Client: The target is an AB hydrolase-1 domain-containing protein from Mesangiospermae, possibly a single domain of it: MVKRKDLATAMNARIVGSGKETIVLAHGFGGDQSVWDKVLPDLAACHRVLLFDWCFSGAVKDPTLYDPVRYSSYDAFVEDLISILDEMKLTSTVFVGHSMSGMIGCIASVRRPDLFGRLVLVGPSPR

The starting minibinder is: MEILVINSDNDVRIKLNVKPVEDDGEPLYKVNQNIYVEKDDKEPVYSSTIYVPKENLIDYLEKAYFYFDDIYEEFLN

Computed backbone of the complex, before any changes:
Amino acid sequence: MVKRKDLATAMNARIVGSGKETIVLAHGFGGDQSVWDKVLPDLAACHRVLLFDWCFSGAVKDPTLYDPVRYSSYDAFVEDLISILDEMKLTSTVFVGHSMSGMIGCIASVRRPDLFGRLVLVGPSPR
Amino acid sequence: MEILVINSDNDVRIKLNVKPVEDDGEPLYKVNQNIYVEKDDKEPVYSSTIYVPKENLIDYLEKAYFYFDDIYEEFLN
């Protein structure tokens, strides 16, 4: 099957909290959604917060989801992100991307501007 | 679209506003860039507006995102 069915479930997508605005937290390379644990309670108190794990993450149980050839560029990550947002019927989100996920968000927002209201790029330089 | 670039201490260092526009039917993006140095500054130390062709937008954003340390150091020096 060409389409990746139930991708949100396969990538451990979950929504916590409530509110009119949905914040999407996208972890960087080499991590998983637990990187957001310290900020999640404060964000979820006033917002809906979507978390997920990228297919390369050790937290993703199905090893066949990650194909290094397919994920050799941002395009596959962008496709997965758009798929999750469409599956979960989310629009006008605040996307928070760490490291490489910042660029994934930028590319996705150009392709699907309806899905993103604001981007927050957490830079690699701690200044 | 508003894009915020923040450091690990949650300080906003770059604020970008990206808007699709047209010039004689040619699609462009108007990019307003504000750079901040001090924590909680309300005014940028640098502000610019450029018009970027659609095909160049992602490359421009990547430079702003991954090389803001270089931009920051150049601005301070």
């Amino acid at each position: 099957m060409v389409k990746r069915k139930d991708l949100a479930t396969a990538m451990n997508a979950r929504i916590v909290g409530s509110g009119k605005e949905t914040i999407v937290l996208a972890h960087g390379f080499g991590g998983d959604q637990s990187v957001w644990d310290k900020v999640l309670p404060d964000l979820a108190a006033c917002h809906r917060v979507l978390l997920f794990d990228w297919c390369f993450s050790g937290a993703v149980k199905d090893p066949t989801l990650y194909d290094p050839v397919r994920y050799s560029s941002y395009d596959a990550f962008v496709e997965d992100l758009i798929s999750i947002l469409d599956e979960m019927k989310l629009t006008s989100t605040v996307f928070v991307g760490h490291s490489m996920s910042g660029m994934i968000g930028c590319i996705a927002s150009v392709r699907r501007p309806d899905l993103f209201g604001r981007l927050v790029l957490v830079g690699p330089s701690p200044r | 679209m508003e894009i915020l670039v923040i450091n690990s201490d949650n300080d906003v260092r770059i604020k970008l506003n990206v808007k699709p526009v047209e010039d004689d039917g040619e699609p462009l993006y108007k990019v307003n860039q504000n750079i901040y140095v001090e924590k909680d500054d309300k005014e940028p130390v640098y502000s610019s507006t450029i018009y970027v062709p659609k095909e160049n937008l992602i490359d421009y954003l990547e430079k702003a995102y991954f090389y803001f340390d270089d931009i920051y150091e150049e601005f301070l020096n």

Consultant: Every structure and every change in binding here comes from prediction, not measurement.

Client: The first step is Y65→H + D69→Q, both in the binder's helix. What happens?

Consultant: The pair is predicted to strengthen binding and becomes the parent, the design that later steps build on. The smaller H65 keeps tyrosine's hydrogen bond to the target's S99 backbone but loses the one to V122. Q69 gives up a hydrogen bond to the target's S125, while binder D9 and F66 gain packing. Neither replacement can be credited alone.

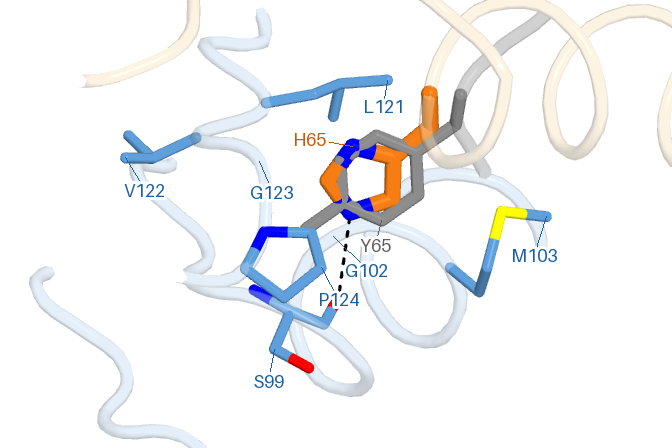
Y65→H beside target S99, M103 and L121, with the old side chain gray, the new one orange and target residues blue. In every panel, a dashed line is a polar contact in that particular model; some don't hold up in repeat predictions, and the text doesn't count them.

Client: What about E2→N + E62→D + H65→Y?

Consultant: The calculation disfavors it. In the binder's first strand, N2 keeps its backbone bond to target L119 but no longer rests against R118. In the helix, D62 still touches target M103, and the restored tyrosine packs less widely than histidine. The parent stays.

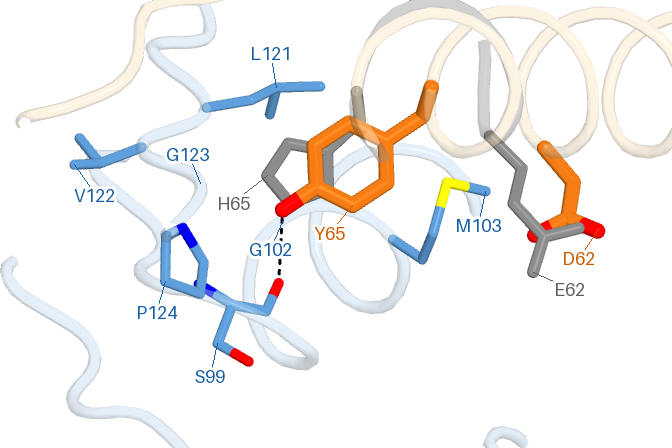
H65→Y and E62→D near target S99, M103 and L121.

Client: And V5→A + I58→F + F66→I?

Consultant: It is predicted to weaken binding greatly, leaving no reliable bound structure. Alanine offers less surface to target L121, and a ring at helix position 58 may crowd C106 and I107. I66 also replaces a ring lying on target M103 and P124, so the cause is uncertain.

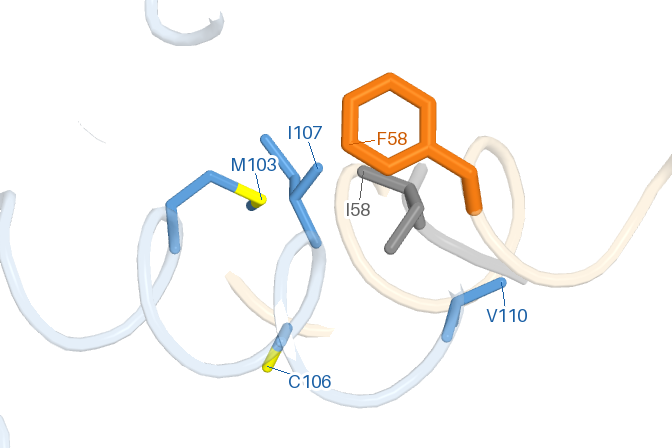
I58→F with target M103, C106, I107 and V110.

Client: How does H65→I + L76→P fare?

Consultant: The modelled interface improves, giving a new parent. I65 loses the hydrogen bond to target S99 and only grazes M103, C106, L121 and P124, a largely nonpolar patch that may suit it. Binder V5 now reaches target P124, and L57 and I58 reach V110. Loop position 76 makes no lasting contact before or after.

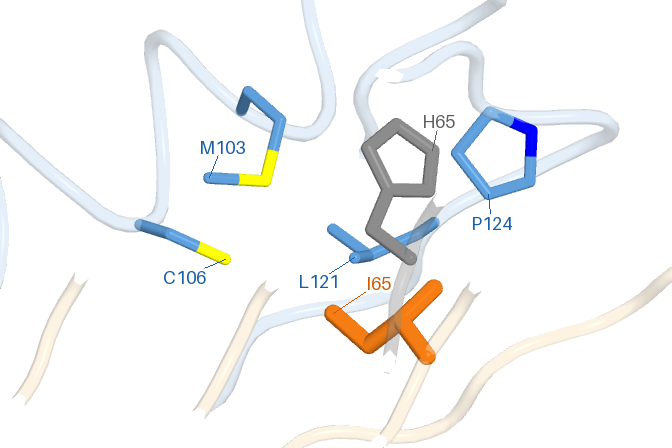
H65→I near target M103, C106, L121 and P124, with the old binder laid onto the new pose.

Client: Suppose we make L4→I + F66→M.

Consultant: That is predicted to be very harmful. I4 preserves the backbone pairing with target L119 and L121, but M66 touches only P126, whereas phenylalanine also covered M103, P124 and S125. Binder D59 and E62 each lose a polar link to the target's R127, which may contribute.

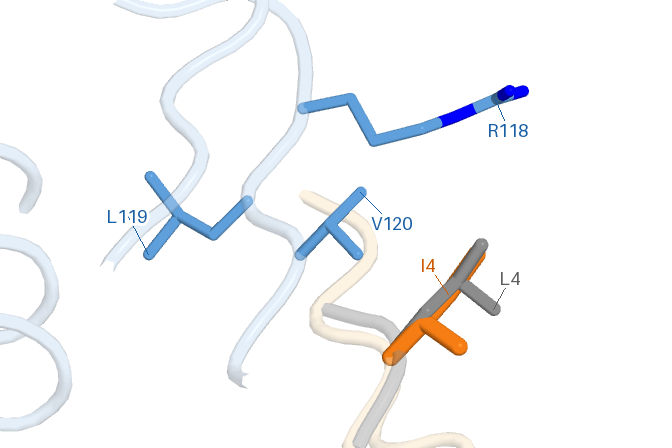
L4→I beside target R118, L119 and V120.

Client: What does V5→I + L57→F do?

Consultant: It is predicted to be harmless, with no clear gain, so the parent stands. Both larger side chains keep their nonpolar partners: target L121 and P124 for I5, and V110 for F57. Packing gained elsewhere may offset what binder F66 loses.

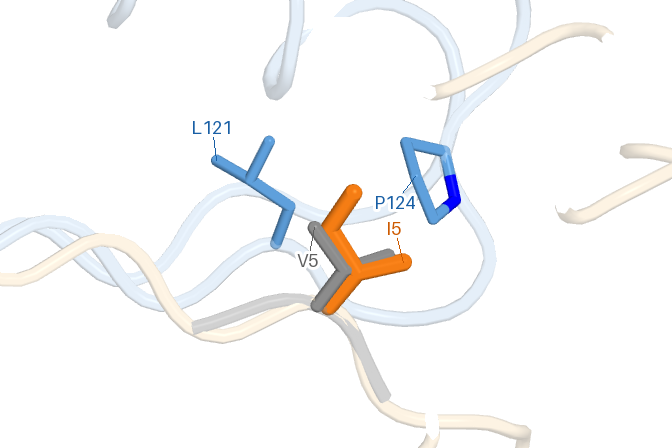
V5→I with target L121 and P124.

Client: What of L57→Y + I65→W + F66→Y?

Consultant: The modelled interface deteriorates. W65 packs along target L121 and G123 to S125, hydrogen bonding to the serine, and Y57 keeps V110. But the binder shifts, Y66 is left brushing S125, and D59 loses its salt bridge to target R127. The added bulk may not fit the parent's placement.

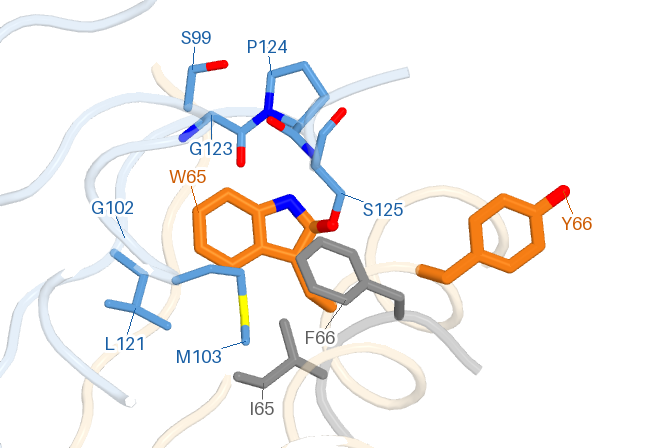
I65→W and F66→Y near target M103, L121, P124 and S125.

Client: How about E2→D + L4→P + E62→W?

Consultant: The calculation strongly disfavors it and finds no dependable complex. Proline lacks the backbone NH that position 4 uses in strand pairing. Tryptophan cannot reproduce E62's salt bridge to target R127, and D2 shortens the side chain reaching R118. Any of these could matter.

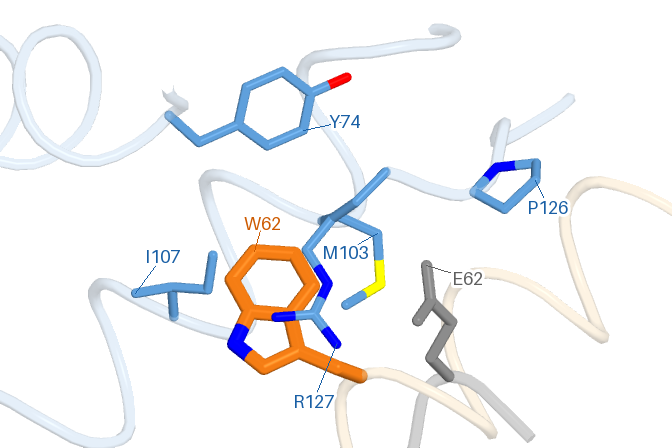
E62→W near target M103, P126 and R127, with the variant laid onto the parent's pose.

Client: And M1→E + I65→L?

Consultant: A large weakening of binding is predicted, with no trustworthy placement. Glutamate puts a charge where binder M1 lay against target S109 and L119, plausibly a poor match. Leucine changes the branching at 65, and its effect cannot be separated.

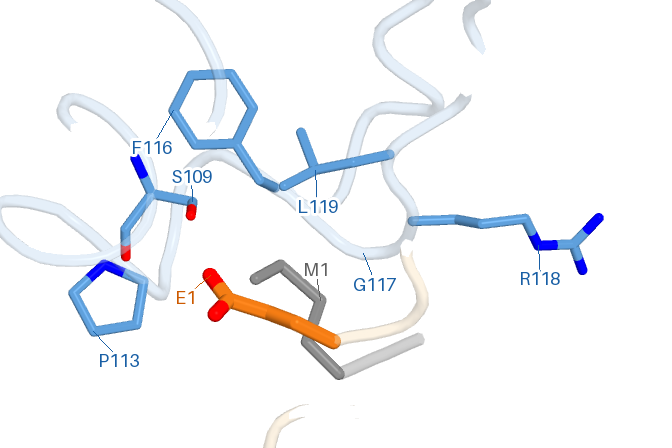
M1→E among target S109, F116, R118 and L119.

Client: What follows from L57→K + E62→D?

Consultant: The modelled interface deteriorates sharply. K57 still touches target V110, but brings a charge to a nonpolar spot. D62 keeps its bonds to target R127 yet loses M103, and binder F66 loses most of its packing. Glutamate's extra length may help it reach both partners.

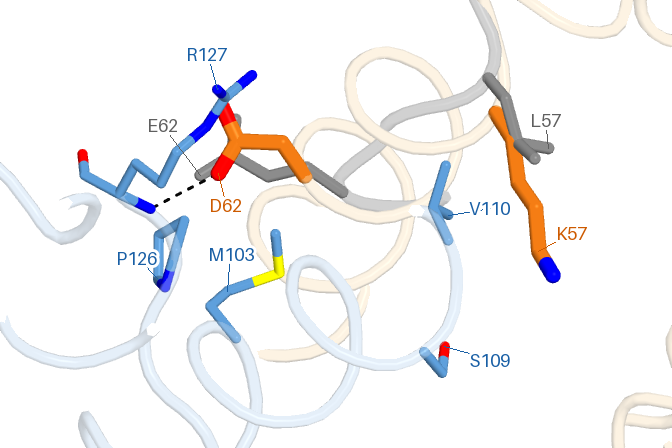
E62→D and L57→K with target M103, V110 and R127.

Client: What about A64→V + F66→Y + E73→K?

Consultant: This is predicted to be harmful. Helix positions 64 and 73 have no steady hold on the target in either design, and Y66 keeps target M103, P124 and P126 while losing S125. Binder M1 slips off target S109, but such small changes hardly explain the result.

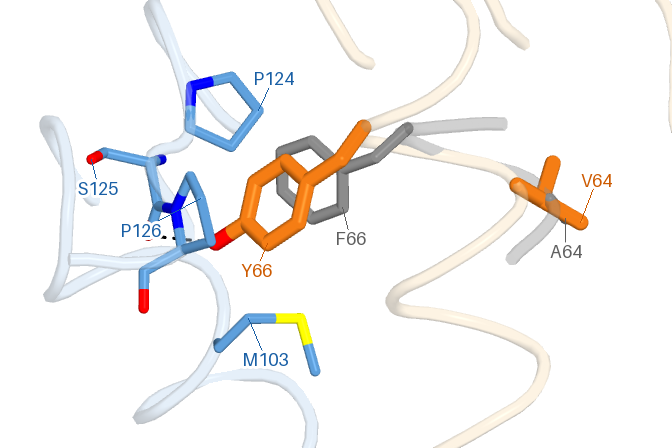
F66→Y and A64→V near target M103, P124, S125 and P126.

Client: And I3→M + L57→N + I58→S?

Consultant: They are predicted to weaken binding severely, and no credible complex emerges. Small polar residues replace the helix's hydrophobic cover over target C106, I107 and V110, a likely cost. Flexible methionine may also fit target L119 and L121 less well than I3.

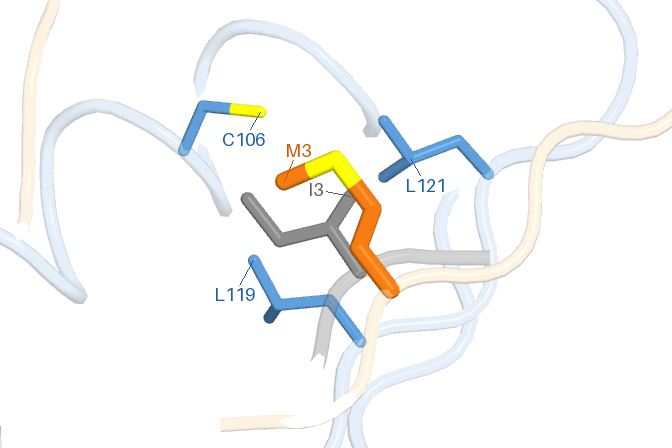
I3→M with target C106, L119 and L121.

Client: How does K54→P + E62→L turn out?

Consultant: It is heavily disfavored by the calculation. L62 packs against target M103 and C106 but cannot bond to R127, and binder D59's salt bridge goes too. Nonpolar contact seems a poor substitute here. P54 loses a faint touch on target V110 and may disturb the helix.

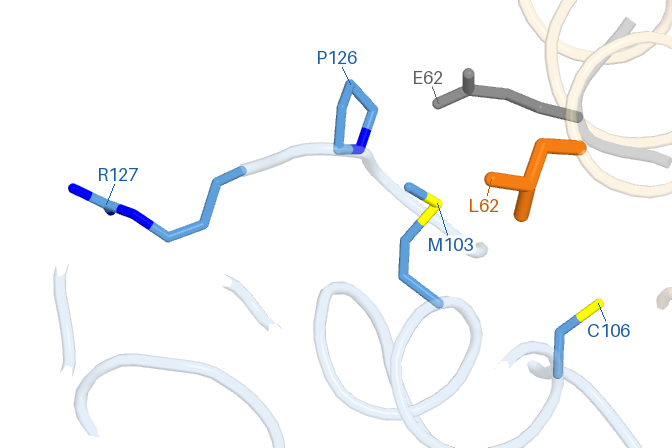
E62→L among target M103, C106, P126 and R127.

Client: What happens with I3→V + F66→N?

Consultant: This is predicted to be very harmful, with no convincing bound arrangement. Valine shortens the side chain lying on target L119 and L121, while asparagine removes the ring over M103 and P124 to P126. The blame cannot be divided.

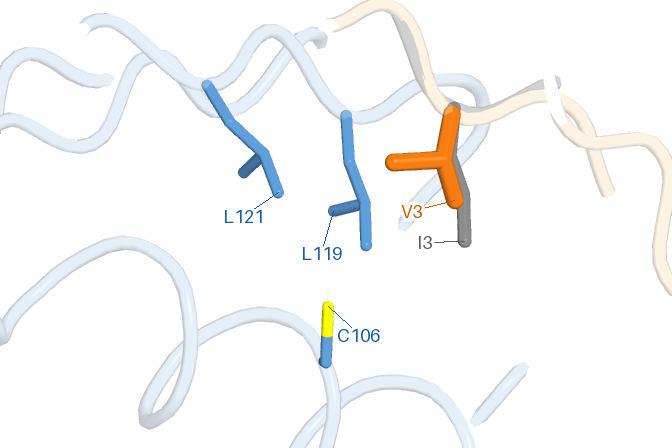
I3→V beside target C106, L119 and L121.

Client: And K54→H + L57→F?

Consultant: The calculation disfavors the pair. F57 keeps target V110, while H54 loses lysine's light contact with it. Since F57 was tolerated alongside I5, histidine is a suspect, though the backgrounds differ.

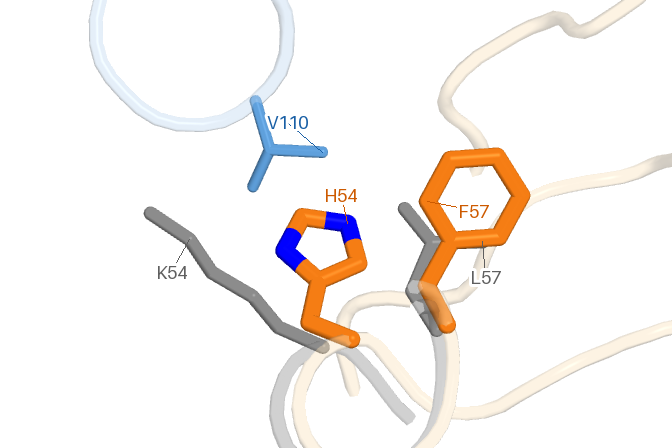
L57→F and K54→H near target V110.

Client: What about L57→V + I58→E?

Consultant: They are predicted to weaken binding. V57 retains target V110. E58 keeps I107 and gains a salt bridge to R111 but abandons C106 and V110, and binder I6 loses its backbone bond to target G123. The new charge pair apparently does not repay those losses.

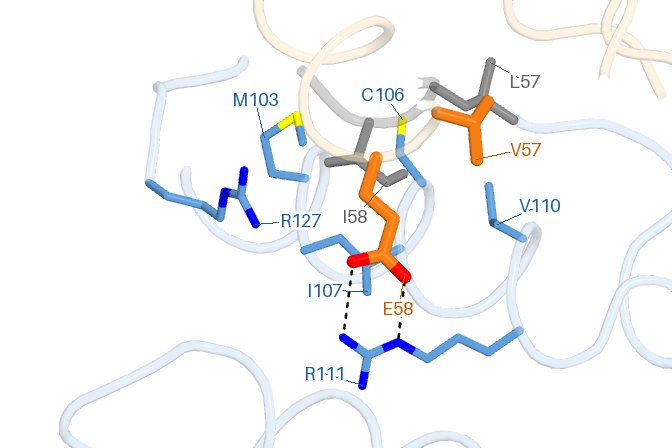
I58→E and L57→V with target C106, I107, V110 and R111.

Client: How does V5→I + N10→S + F66→E fare?

Consultant: The combination is predicted to be helpful and becomes the parent. I5 keeps target L121 and P124, loop position 10 stays clear of the target, and E66 touches only P126. Binder I6, L61 and I65 gain packing on target V122, C106 and M103, respectively. The ring at 66 is thus dispensable here, though contacts alone do not explain why this step gains when the one with M66 lost.

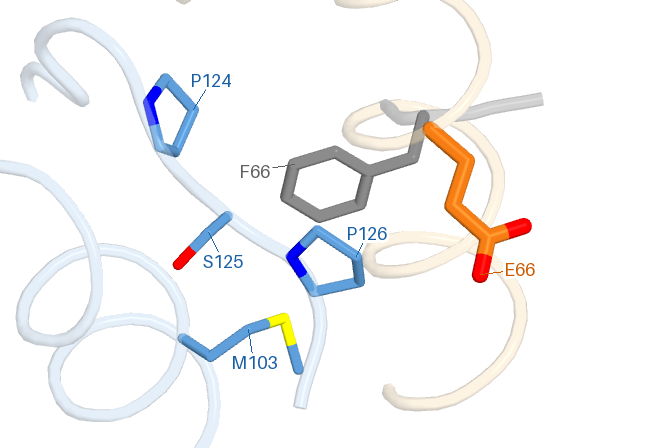
F66→E near target M103, P124, S125 and P126.

Client: What of L4→K + I5→L + Q69→K?

Consultant: The calculation strongly disfavors it, giving no reliable complex. Lysine and leucine alter the strand that pairs with target L119 and L121, and leucine lacks the beta branching that suits strands. K69 adds charge where glutamine skimmed target P124 to P126. No single cause stands out.

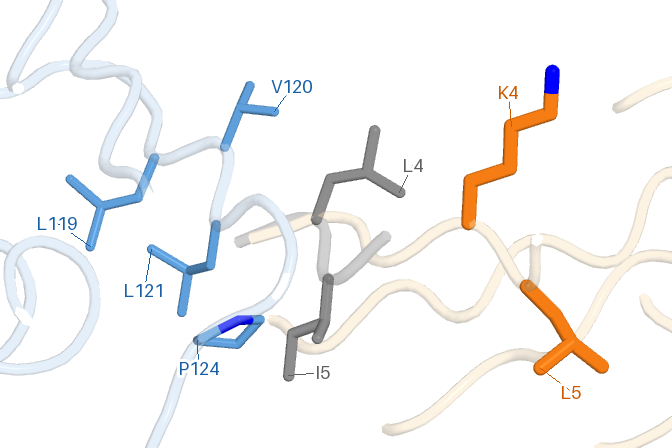
I5→L and L4→K near target L119, L121 and P124, with the variant laid onto the parent's pose.

Client: And N7→A + L61→M + Y67→L?

Consultant: They are predicted to strengthen binding and are kept. In the helix, the longer M61 retains target C106 and adds V110, plausibly filling that hydrophobic patch better. Loop residue A7 skims target G123 as asparagine did, and position 67 stays out of contact. Binder Q69 also gains a hydrogen bond to the target's P124 backbone, so methionine may not deserve all the credit.

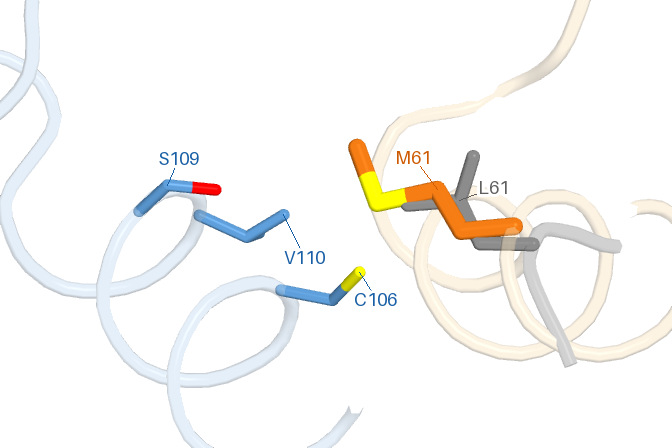
L61→M with target C106, S109 and V110.

Client: Which design is best overall?

Consultant: That last one, predicted to bind far better than the start: MEILIIASDSDVRIKLNVKPVEDDGEPLYKVNQNIYVEKDDKEPVYSSTIYVPKENLIDYMEKAIELFQDIYEEFPN

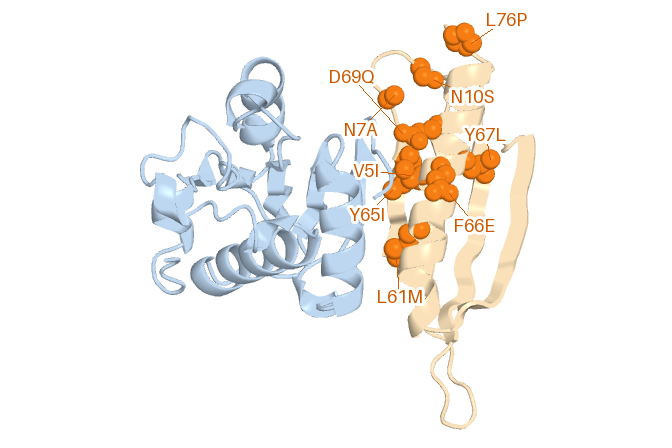
The whole final complex, with the target pale blue, the binder pale orange and side chains that differ from the start as orange spheres.

Client: So what does this target want from a binder?

Consultant: The predictions favor a strand and a helix working together. Binder positions 2, 4 and 6 pair through their backbones with target L119, L121 and G123. M1 and isoleucines at 3, 5 and 6 supply nonpolar packing, and E2 meets target R118.

On the helix, they favor hydrophobic L57, I58 and M61 over target C106, I107 and V110, and compact I65 against M103, L121 and P124. Acidic D59 and E62 hold target R127, while E66 and Q69 lie by P126.

Best avoided are proline in the pairing strand, charged or small polar residues at 1, 57 and 58, great bulk at 58 or 65, and replacing E62. Because replacements always came in groups, each of these preferences remains an inference.